The target is an ABC transporter substrate-binding protein from Methanothrix sp.

Target sequence: MIVLALLLAPALAEEEEKITITDEDGRNVAVPLDPNSIICLSPGASEVIYALGESDRIIAVTEDCDMPPTLLEKEHIGKSGGDADIEKIIELNSDLVIGKTGALFPEDMEQKLTDYRIPVLWYRLLHIDALIPMIRDLGRVLEKKDEALEMADRISGYYDTVF

Starting nanobody (VHH), numbered sequentially along the chain: QVQLVESGGGSVQPGESLRLSCQASGRSLSFLRMAWYRQAPGKQRELVARITTNGTTKYGDSAWGRFTISRDNTRNTVYLQMTSLNVEDTAVYYCNGKDQPETPGQPRFQYWGRGTQVTVSS

A model of the two together, with the target as the first chain:
Amino acid sequence: MIVLALLLAPALAEEEEKITITDEDGRNVAVPLDPNSIICLSPGASEVIYALGESDRIIAVTEDCDMPPTLLEKEHIGKSGGDADIEKIIELNSDLVIGKTGALFPEDMEQKLTDYRIPVLWYRLLHIDALIPMIRDLGRVLEKKDEALEMADRISGYYDTVF
Amino acid sequence: QVQLVESGGGSVQPGESLRLSCQASGRSLSFLRMAWYRQAPGKQRELVARITTNGTTKYGDSAWGRFTISRDNTRNTVYLQMTSLNVEDTAVYYCNGKDQPETPGQPRFQYWGRGTQVTVSS
Repeated sequence: MIVLALLLAPALAEEEEKITITDEDGRNVAVPLDPNSIICLSPGASEVIYALGESDRIIAVTEDCDMPPTLLEKEHIGKSGGDADIEKIIELNSDLVIGKTGALFPEDMEQKLTDYRIPVLWYRLLHIDALIPMIRDLGRVLEKKDEALEMADRISGYYDTVF
Repeated sequence: QVQLVESGGGSVQPGESLRLSCQASGRSLSFLRMAWYRQAPGKQRELVARITTNGTTKYGDSAWGRFTISRDNTRNTVYLQMTSLNVEDTAVYYCNGKDQPETPGQPRFQYWGRGTQVTVSS
């Protein structure tokens, strides 16, 4: 009988929620909301995540991610973004990787990470106001929109008064 | 087939306590990051608390200092201990689980319970 099942245990499973971020290389990247783990390949990324109060999500950093000093306690994945250990990133299986554009990367890094369902976002991160797009994106990804907007406004106000 | 079933909701007066339970079946909690969300009428769903597979916790602003999330992997159950409840805590509370697969490249699923009502009224 159809009603017999009474929909006994309807599957409430769904693929985890993702949002699309257009990174500063112009790529549309599907990023999971509230990612459990993040690998930072640039100090700008790790500093913003720390300032948003989310450093517990950072599982590995490049060695140049040394501010604040507590980031030195995370696993190190290479000296800088340009020499990041791709196989270690895959082994760690992070939910998200964030890097700086313009670094020399192994030719197949992005394809390899994509093959393993590890999204990567690239940002320019050249100076303090260049952090604002990443801050806003991280506010969406980490469900910290108000904190990210406040941070971006402070940076914009500082930039306008100094530059 | 993964299922999350909440229990322990009910009506209480301000200042009282409740303990919510979320029992999982079809998947070991050792592979799930677990969370409690809540949604009051006319408001957006908000994070109350989450606990990773390794036991690291995070609390939403409204829950900080008053609520405690915990997990018991042997009973496959996650708890939310709520203390010092007030009227603004009235909501449907939802259990949520996200897969933490060990093998790289596997799709990542999440699961929702049907919710349990918590009502705080003076």

All structures here, and the effects judged from their interfaces, are computed rather than measured.

The first round makes two replacements in the nanobody's CDR3 loop, F109Y and Q110A. Phe109 rests against the target's Glu14 and Glu15, while Gln110 touches Glu16 and hydrogen-bonds to Glu14 through both backbone and side chain. The predicted effect is neutral, so the starting design remains the baseline, the best design so far. Tyr109 extends to target Ala13, Ala110 keeps the backbone bond, and binder Lys98 gains a salt bridge to Glu16. The glutamine's side-chain bond appears dispensable, or else these gains offset its loss.

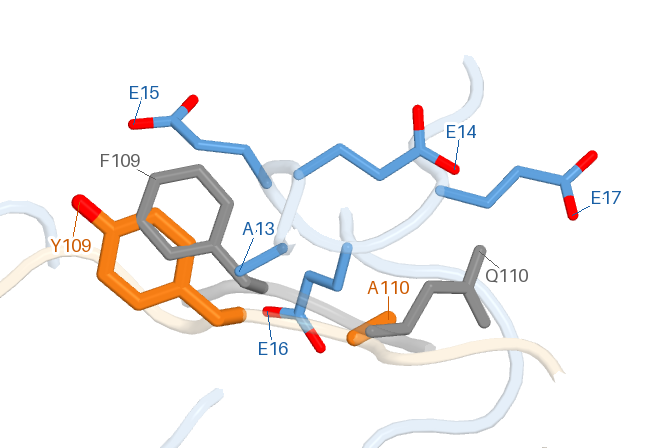
F109Y and Q110A beside target residues Ala13 to Glu17, with old side chains in gray, new ones in orange and the target in blue. In every panel, a dashed line is a polar contact in that particular model; the description keeps to bonds found in a majority of the models.

Next come K58D in CDR2 and G105V in CDR3. Lys58 touches the target's Glu54 and sits near its positively charged Arg57 and Lys144. The backbone of Gly105 hydrogen-bonds to target Tyr116 and Arg117. The pair comes out far behind in the prediction, with no reliable placement of the nanobody. Valine may be unable to adopt the backbone shape that glycine allows, though the charge reversal could also be responsible.

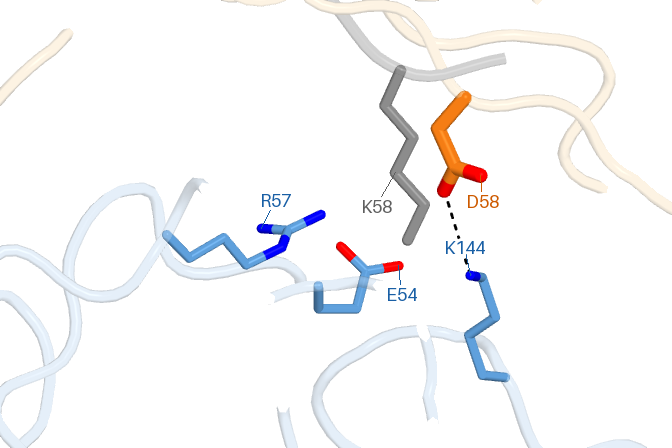
K58D with the target's Glu54, Arg57 and Lys144.

Round three combines P107I and R108V. Pro107 lies against the target's Arg117. Binder Arg108 pairs its backbone with target Glu16, hydrogen-bonds to Asn93 and forms a salt bridge with Asp95. The prediction is essentially unchanged, and the baseline stays. Val108 keeps the backbone pairing but gives up the Asn93 and Asp95 bonds, Ile107 meets target Glu15, and binder Lys98 again bridges to Glu16. Valine favors extended backbones, which may help preserve the pairing.

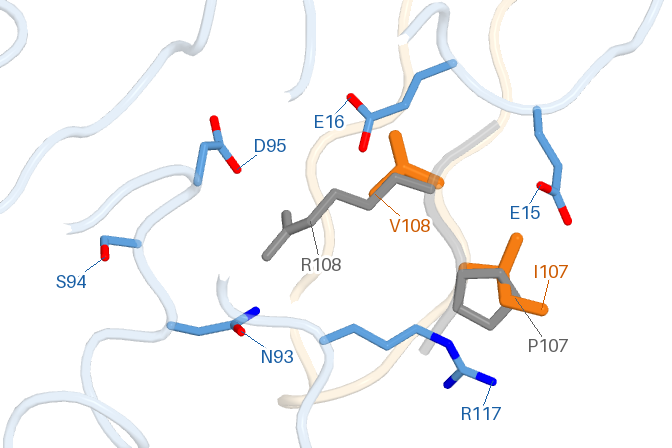
P107I and R108V among target residues Glu15, Glu16, Asn93, Asp95 and Arg117.

F109P then replaces the ring that lies over the target's Glu14 and Glu15. The predicted effect is negative, and the complex is too uncertain to read contacts from. Position 109 sits between two binder residues that pair their backbones with the target's, and proline's constrained ring probably distorts that stretch.

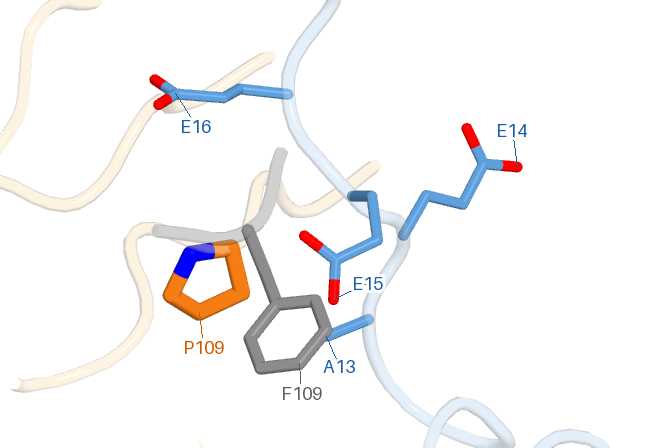
F109P alongside the target segment from Ala13 to Glu16.

The fifth round changes the same segment with P107R, F109N and Q110T. The original residues touch the target at Arg117 and along Glu14 to Glu16. This variant falls behind the baseline in the prediction and yields no dependable binding geometry. Small, polar asparagine may cover the target's strand less well than phenylalanine, but the three effects cannot be separated.

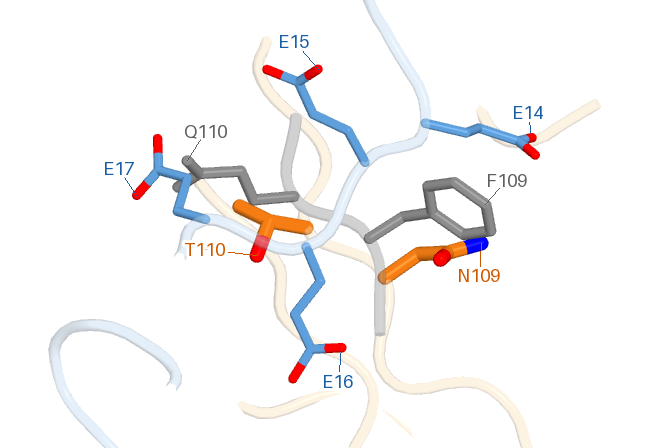
F109N and Q110T next to target residues Glu14 to Glu17.

K98Y and P104T alter other parts of CDR3. Lys98 hydrogen-bonds to the backbone of target Leu33, and Pro104 nestles against target Ile90, Asn93 and Tyr116. The predicted effect is strongly negative, and no clear arrangement of the two proteins emerges. Tyrosine may fit poorly where a flexible, charged lysine sits, or threonine may be a poor substitute for a rigid, nonpolar ring.

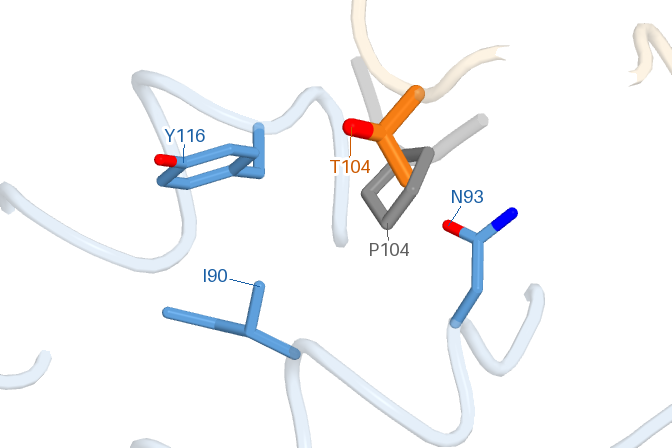
P104T, overlaid on the baseline complex, with target Ile90, Asn93 and Tyr116.

Round seven tests R108S alone, shortening the residue that engages the target's Glu16, Asn93 and Asp95. It comes out far behind, with no trustworthy predicted complex. Losing the salt bridge is unlikely to be the whole story, since the variant with Val108 and Ile107 holds level without it. Serine plausibly offers neither arginine's polar reach nor valine's packing and strand preference.

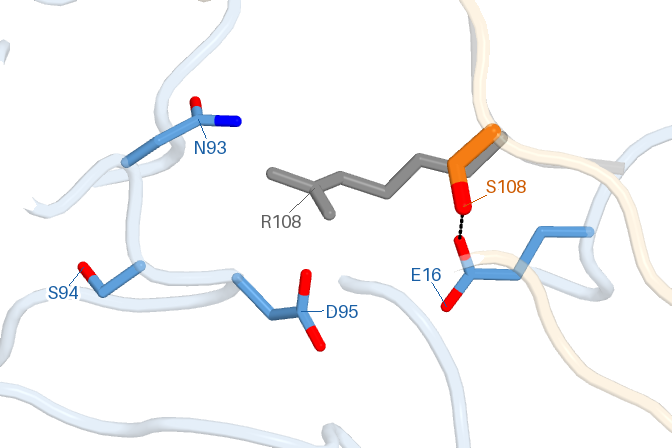
R108S with the target's Glu16, Asn93, Ser94 and Asp95.

The next pair is E102N and R108L. Glu102 only grazes target Asn93, whereas Arg108 bonds to it and to Glu16 and Asp95. The result is a large predicted loss, and the nanobody's position is unresolved. Leucine is nonpolar like valine but branches farther from the backbone, so hydrophobicity alone may not suffice here. E102N could share the blame.

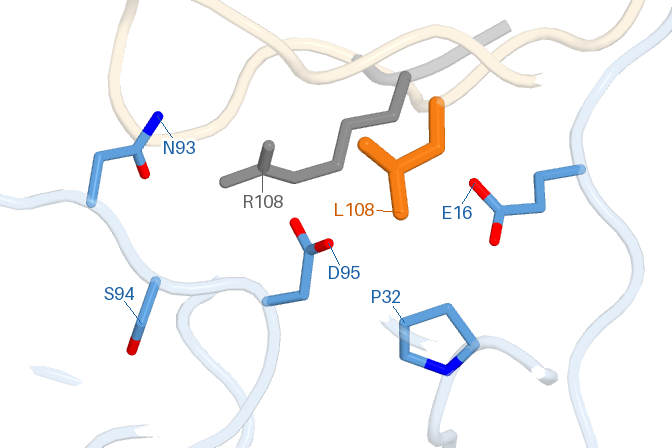
R108L near target residues Glu16, Pro32, Asn93 and Asp95.

K98R, P104M and R108S arrive together, changing the residues that meet target Leu33, the patch around Tyr116, and Asp95, respectively. The prediction puts this design far behind and cannot place it with confidence. R108S does similar damage by itself, so little can be concluded about its companions.

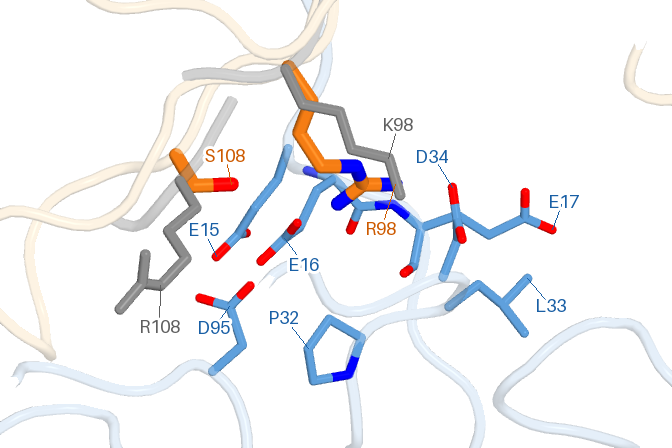
K98R and R108S, overlaid on the baseline complex, with target residues including Glu16, Leu33, Asp34 and Asp95.

Round ten tries F109L and Q110V, replacing the ring over target Glu14 and Glu15 and the glutamine bonded to Glu14. The predicted effect is positive, and both replacements enter the baseline. Val110 keeps the backbone bond and, unlike alanine, stays in side-chain contact with both Glu14 and Glu16. Leu109 touches the strand only lightly, while binder Lys98 gains its salt bridge to Glu16. That bridge also appears in the neutral rounds, so valine's fit along the strand is a tempting explanation, although neither replacement is tested alone.

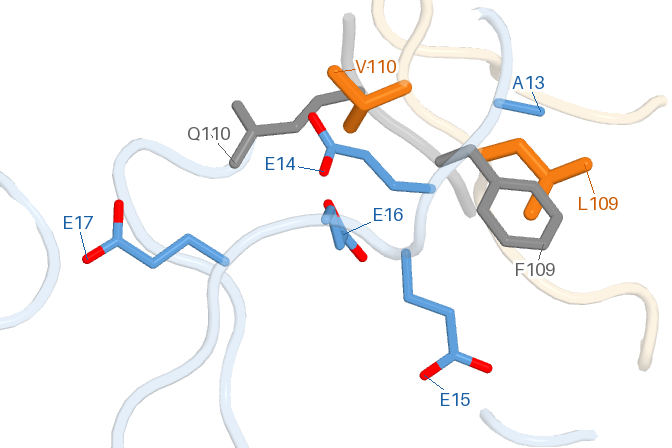
F109L and Q110V along target residues Ala13 to Glu17.

On this baseline come N54Y and G105T. Asn54, in CDR2, has no consistent partner, while Gly105 makes its backbone bonds to target Tyr116 and Arg117. The variant lands far behind in the prediction, without a settled binding mode. Both designs that put a branched side chain at 105 fare badly, suggesting that the loop needs glycine, but each carries a second replacement.

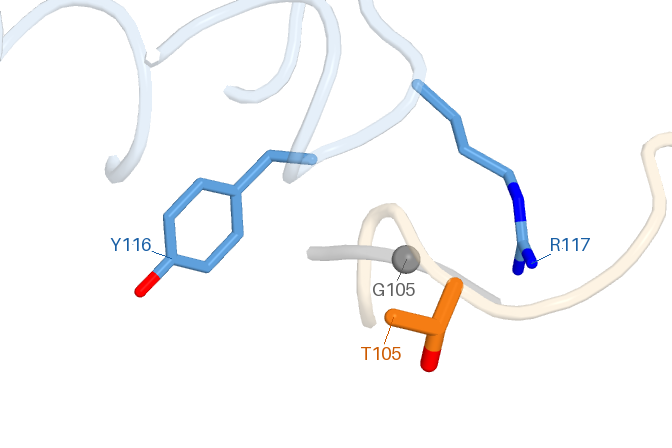
G105T beside the target's Tyr116 and Arg117.

Q100R is a single replacement of a CDR3 glutamine that leans on target Asn36. Its predicted effect is strongly negative. Arg100 trades that contact for a hydrogen bond to the backbone of target Leu92. In this setting the longer, charged side chain seems to be a poor fit, and a new hydrogen bond does not make up for it.

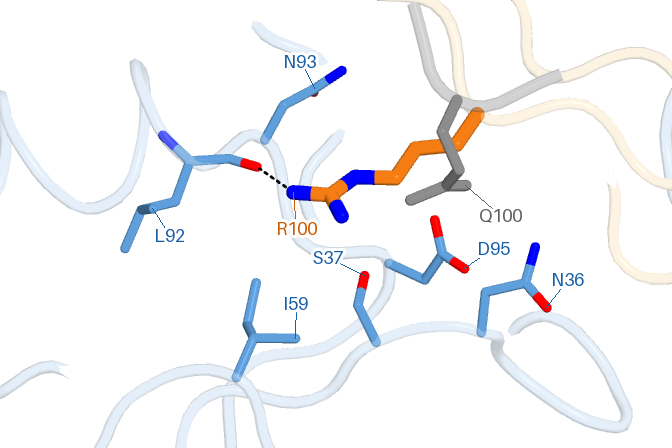
Q100R among target residues Asn36, Ser37, Ile59 and Leu92.

P104Y and R108W put two aromatic side chains into CDR3. Pro104 sits against target Ile90, Asn93 and Tyr116, and binder Arg108 bonds to target Glu16, Asn93, Ser94 and Asp95. The design comes out far behind in the prediction, and its contacts cannot be read reliably. Tryptophan cannot reproduce arginine's charge or its spread of hydrogen bonds, and tyrosine may upset a loop shape that proline supports. Either could account for the loss.

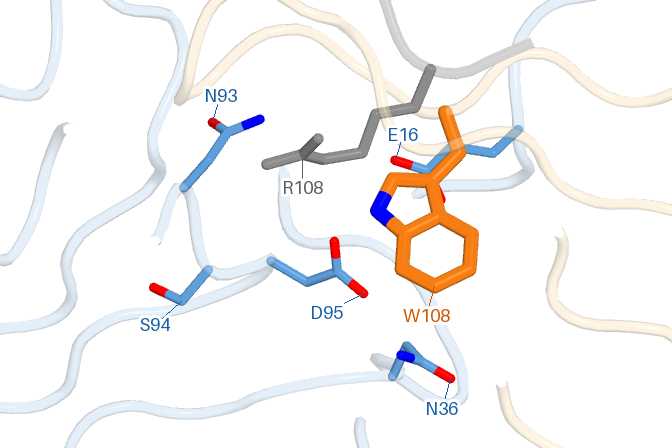
R108W, overlaid on the baseline complex, with target Glu16, Asn36, Asn93, Ser94 and Asp95.

Round fourteen combines R33M, D99P and Q100R. Arg33, in CDR1, forms a salt bridge and a hydrogen bond with target Asp34. Binder Asp99 has no stable contact, and Gln100 rests on target Asn36. The trio comes out ahead in the prediction and becomes the baseline.

Met33 now lies against target Asp34 and Asn36, while Pro99 and Arg100 make only glancing contacts. CDR2 engages more closely: its Arg50 bridges to target Glu54, its Thr52 hydrogen-bonds to target Asp56, and its Lys58 no longer sits near target Arg57. Since Q100R alone is harmful, context clearly matters. Perhaps removing the charge at 33 accommodates an arginine at 100, or proline reshapes the loop.

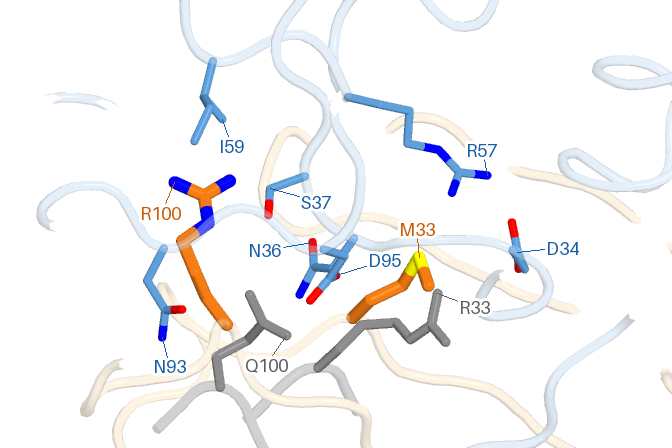
R33M and Q100R with target residues including Asp34, Asn36, Ser37, Arg57 and Ile59.

The following round makes F31L in CDR1, along with R100I and Y111W in CDR3. Phe31 brushes target Asn36, Arg100 lightly meets target Asn36 and Ile59, and Tyr111 lies on target Ala13. The predicted effect is negative. Leu31 has no lasting contact, Ile100 grazes only Asn36, and Trp111 finds no partner beyond Ala13. Isoleucine may be too short to reach Ile59, but such small contact changes do not really explain the result.

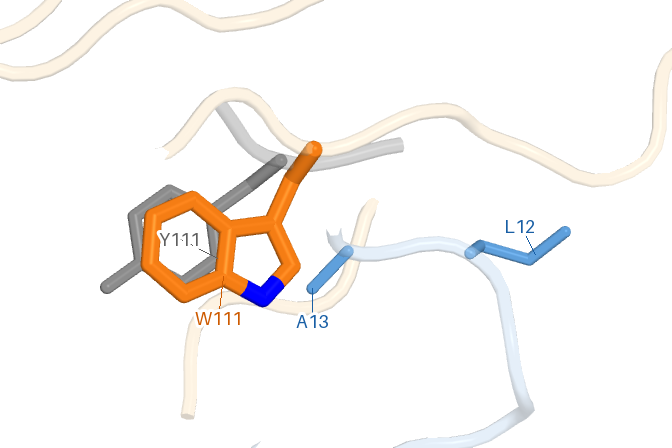
Y111W beside the target's Leu12 and Ala13.

N54G changes only the CDR2 asparagine, which in this baseline rests against target Asp56. It comes out ahead in the prediction and is carried forward. Gly54 makes just a faint contact with Asp56, while binder Arg100 settles against target Ile59. Removing the side chain may relieve crowding, or glycine may let the loop turn more easily. Less contact at one position can evidently accompany a better predicted interface overall.

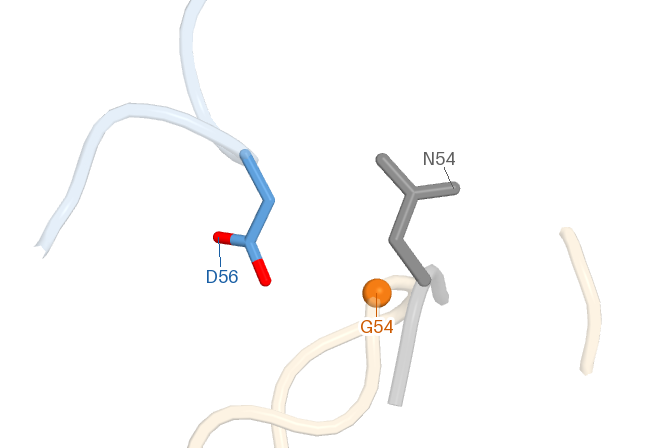
N54G next to the target's Asp56.

Round seventeen spans all three binding loops with M33R, T53I and E102L. Met33 lies against target Asp34 and Asn36, while binder Thr53 and Glu102 skim target Asn36 and Asn93, respectively. The predicted effect is negative, so the baseline holds. Arg33 recovers its salt bridge to Asp34, Ile53 presses on Asn36, and Leu102 stays peripheral. CDR3 gains hydrogen bonds, but its Lys98 no longer rests on target Asn36, nor its Pro101 on target Asp95. Binder Arg100 also returns to the target Leu92 backbone, as it does with Q100R alone, hinting that arginines at 33 and 100 suit each other poorly. The other two replacements may contribute as well.

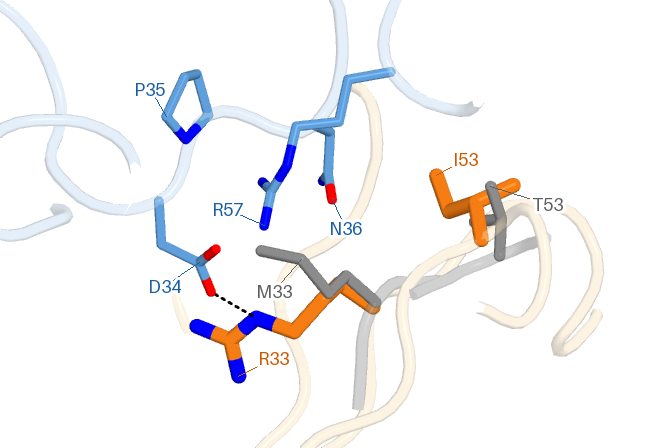
M33R and T53I with target residues Asp34, Pro35, Asn36 and Arg57.

R50Q replaces a CDR2 arginine that forms salt bridges with target Asp34 and Glu54 but also sits near the target's positive Arg57. The variant comes out behind in the prediction. Gln50 hydrogen-bonds to Arg57, and binder Lys58 picks up the bridge to Asp34 and a bond to the backbone of target Leu142, while itself coming close to Arg57. Arginine's pair of salt bridges is apparently worth more than relief from the nearby like charge.

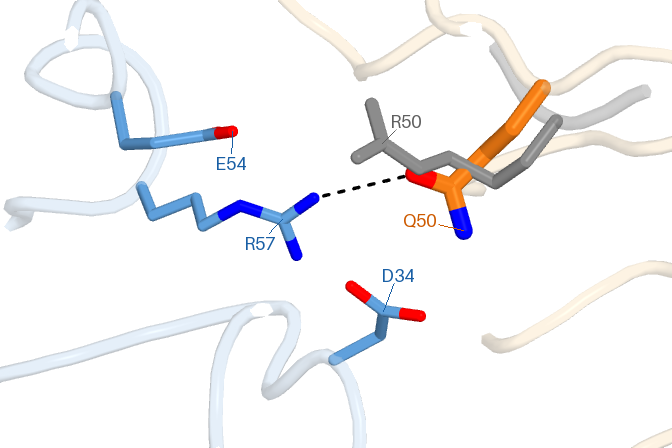
R50Q among the target's Asp34, Glu54 and Arg57.

The best design overall is the baseline from round sixteen, carrying R33M, N54G, D99P, Q100R, F109L and Q110V. It comes out far ahead of the starting nanobody in the prediction, although confidence in its modelled interface is only moderate.

Final sequence: QVQLVESGGGSVQPGESLRLSCQASGRSLSFLMMAWYRQAPGKQRELVARITTGGTTKYGDSAWGRFTISRDNTRNTVYLQMTSLNVEDTAVYYCNGKPRPETPGQPRLVYWGRGTQVTVSS

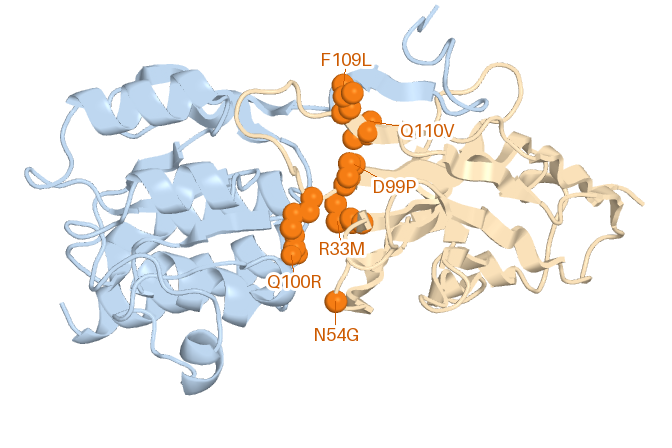
The whole final complex, with the target in pale blue, the binder in pale orange and the side chains that differ from the start as orange spheres.

Against this target, the predictions favor a binder whose CDR3 carries most of the interface. Binder positions 108, 110 and 112 pair their backbones with target Glu16, Glu14 and Leu12, and the nonpolar combination of Leu109 and Val110 suits that stretch best among those tried. Arginine at 108 also reaches target Asn93 and Asp95, with valine tolerated alongside Ile107. The predictions support keeping Pro104 and Gly105 against the patch around target Tyr116, and Lys98 between target Glu16 and the Leu33 to Asn36 loop, though these three are only ever changed in combination.

Outside CDR3, they favor a positive Arg50 between target Asp34 and Glu54, and a compact Gly54 beside target Asp56, which binder Thr52 and Thr56 hydrogen-bond. Neutral Met33 is favored as part of a package with Pro99 and Arg100. The predictions argue against proline at 109, serine at 108, glutamine at 50 and Arg100 introduced on its own. With less certainty, they also disfavor branched side chains at 105, leucine or tryptophan at 108, and giving up the proline at 104.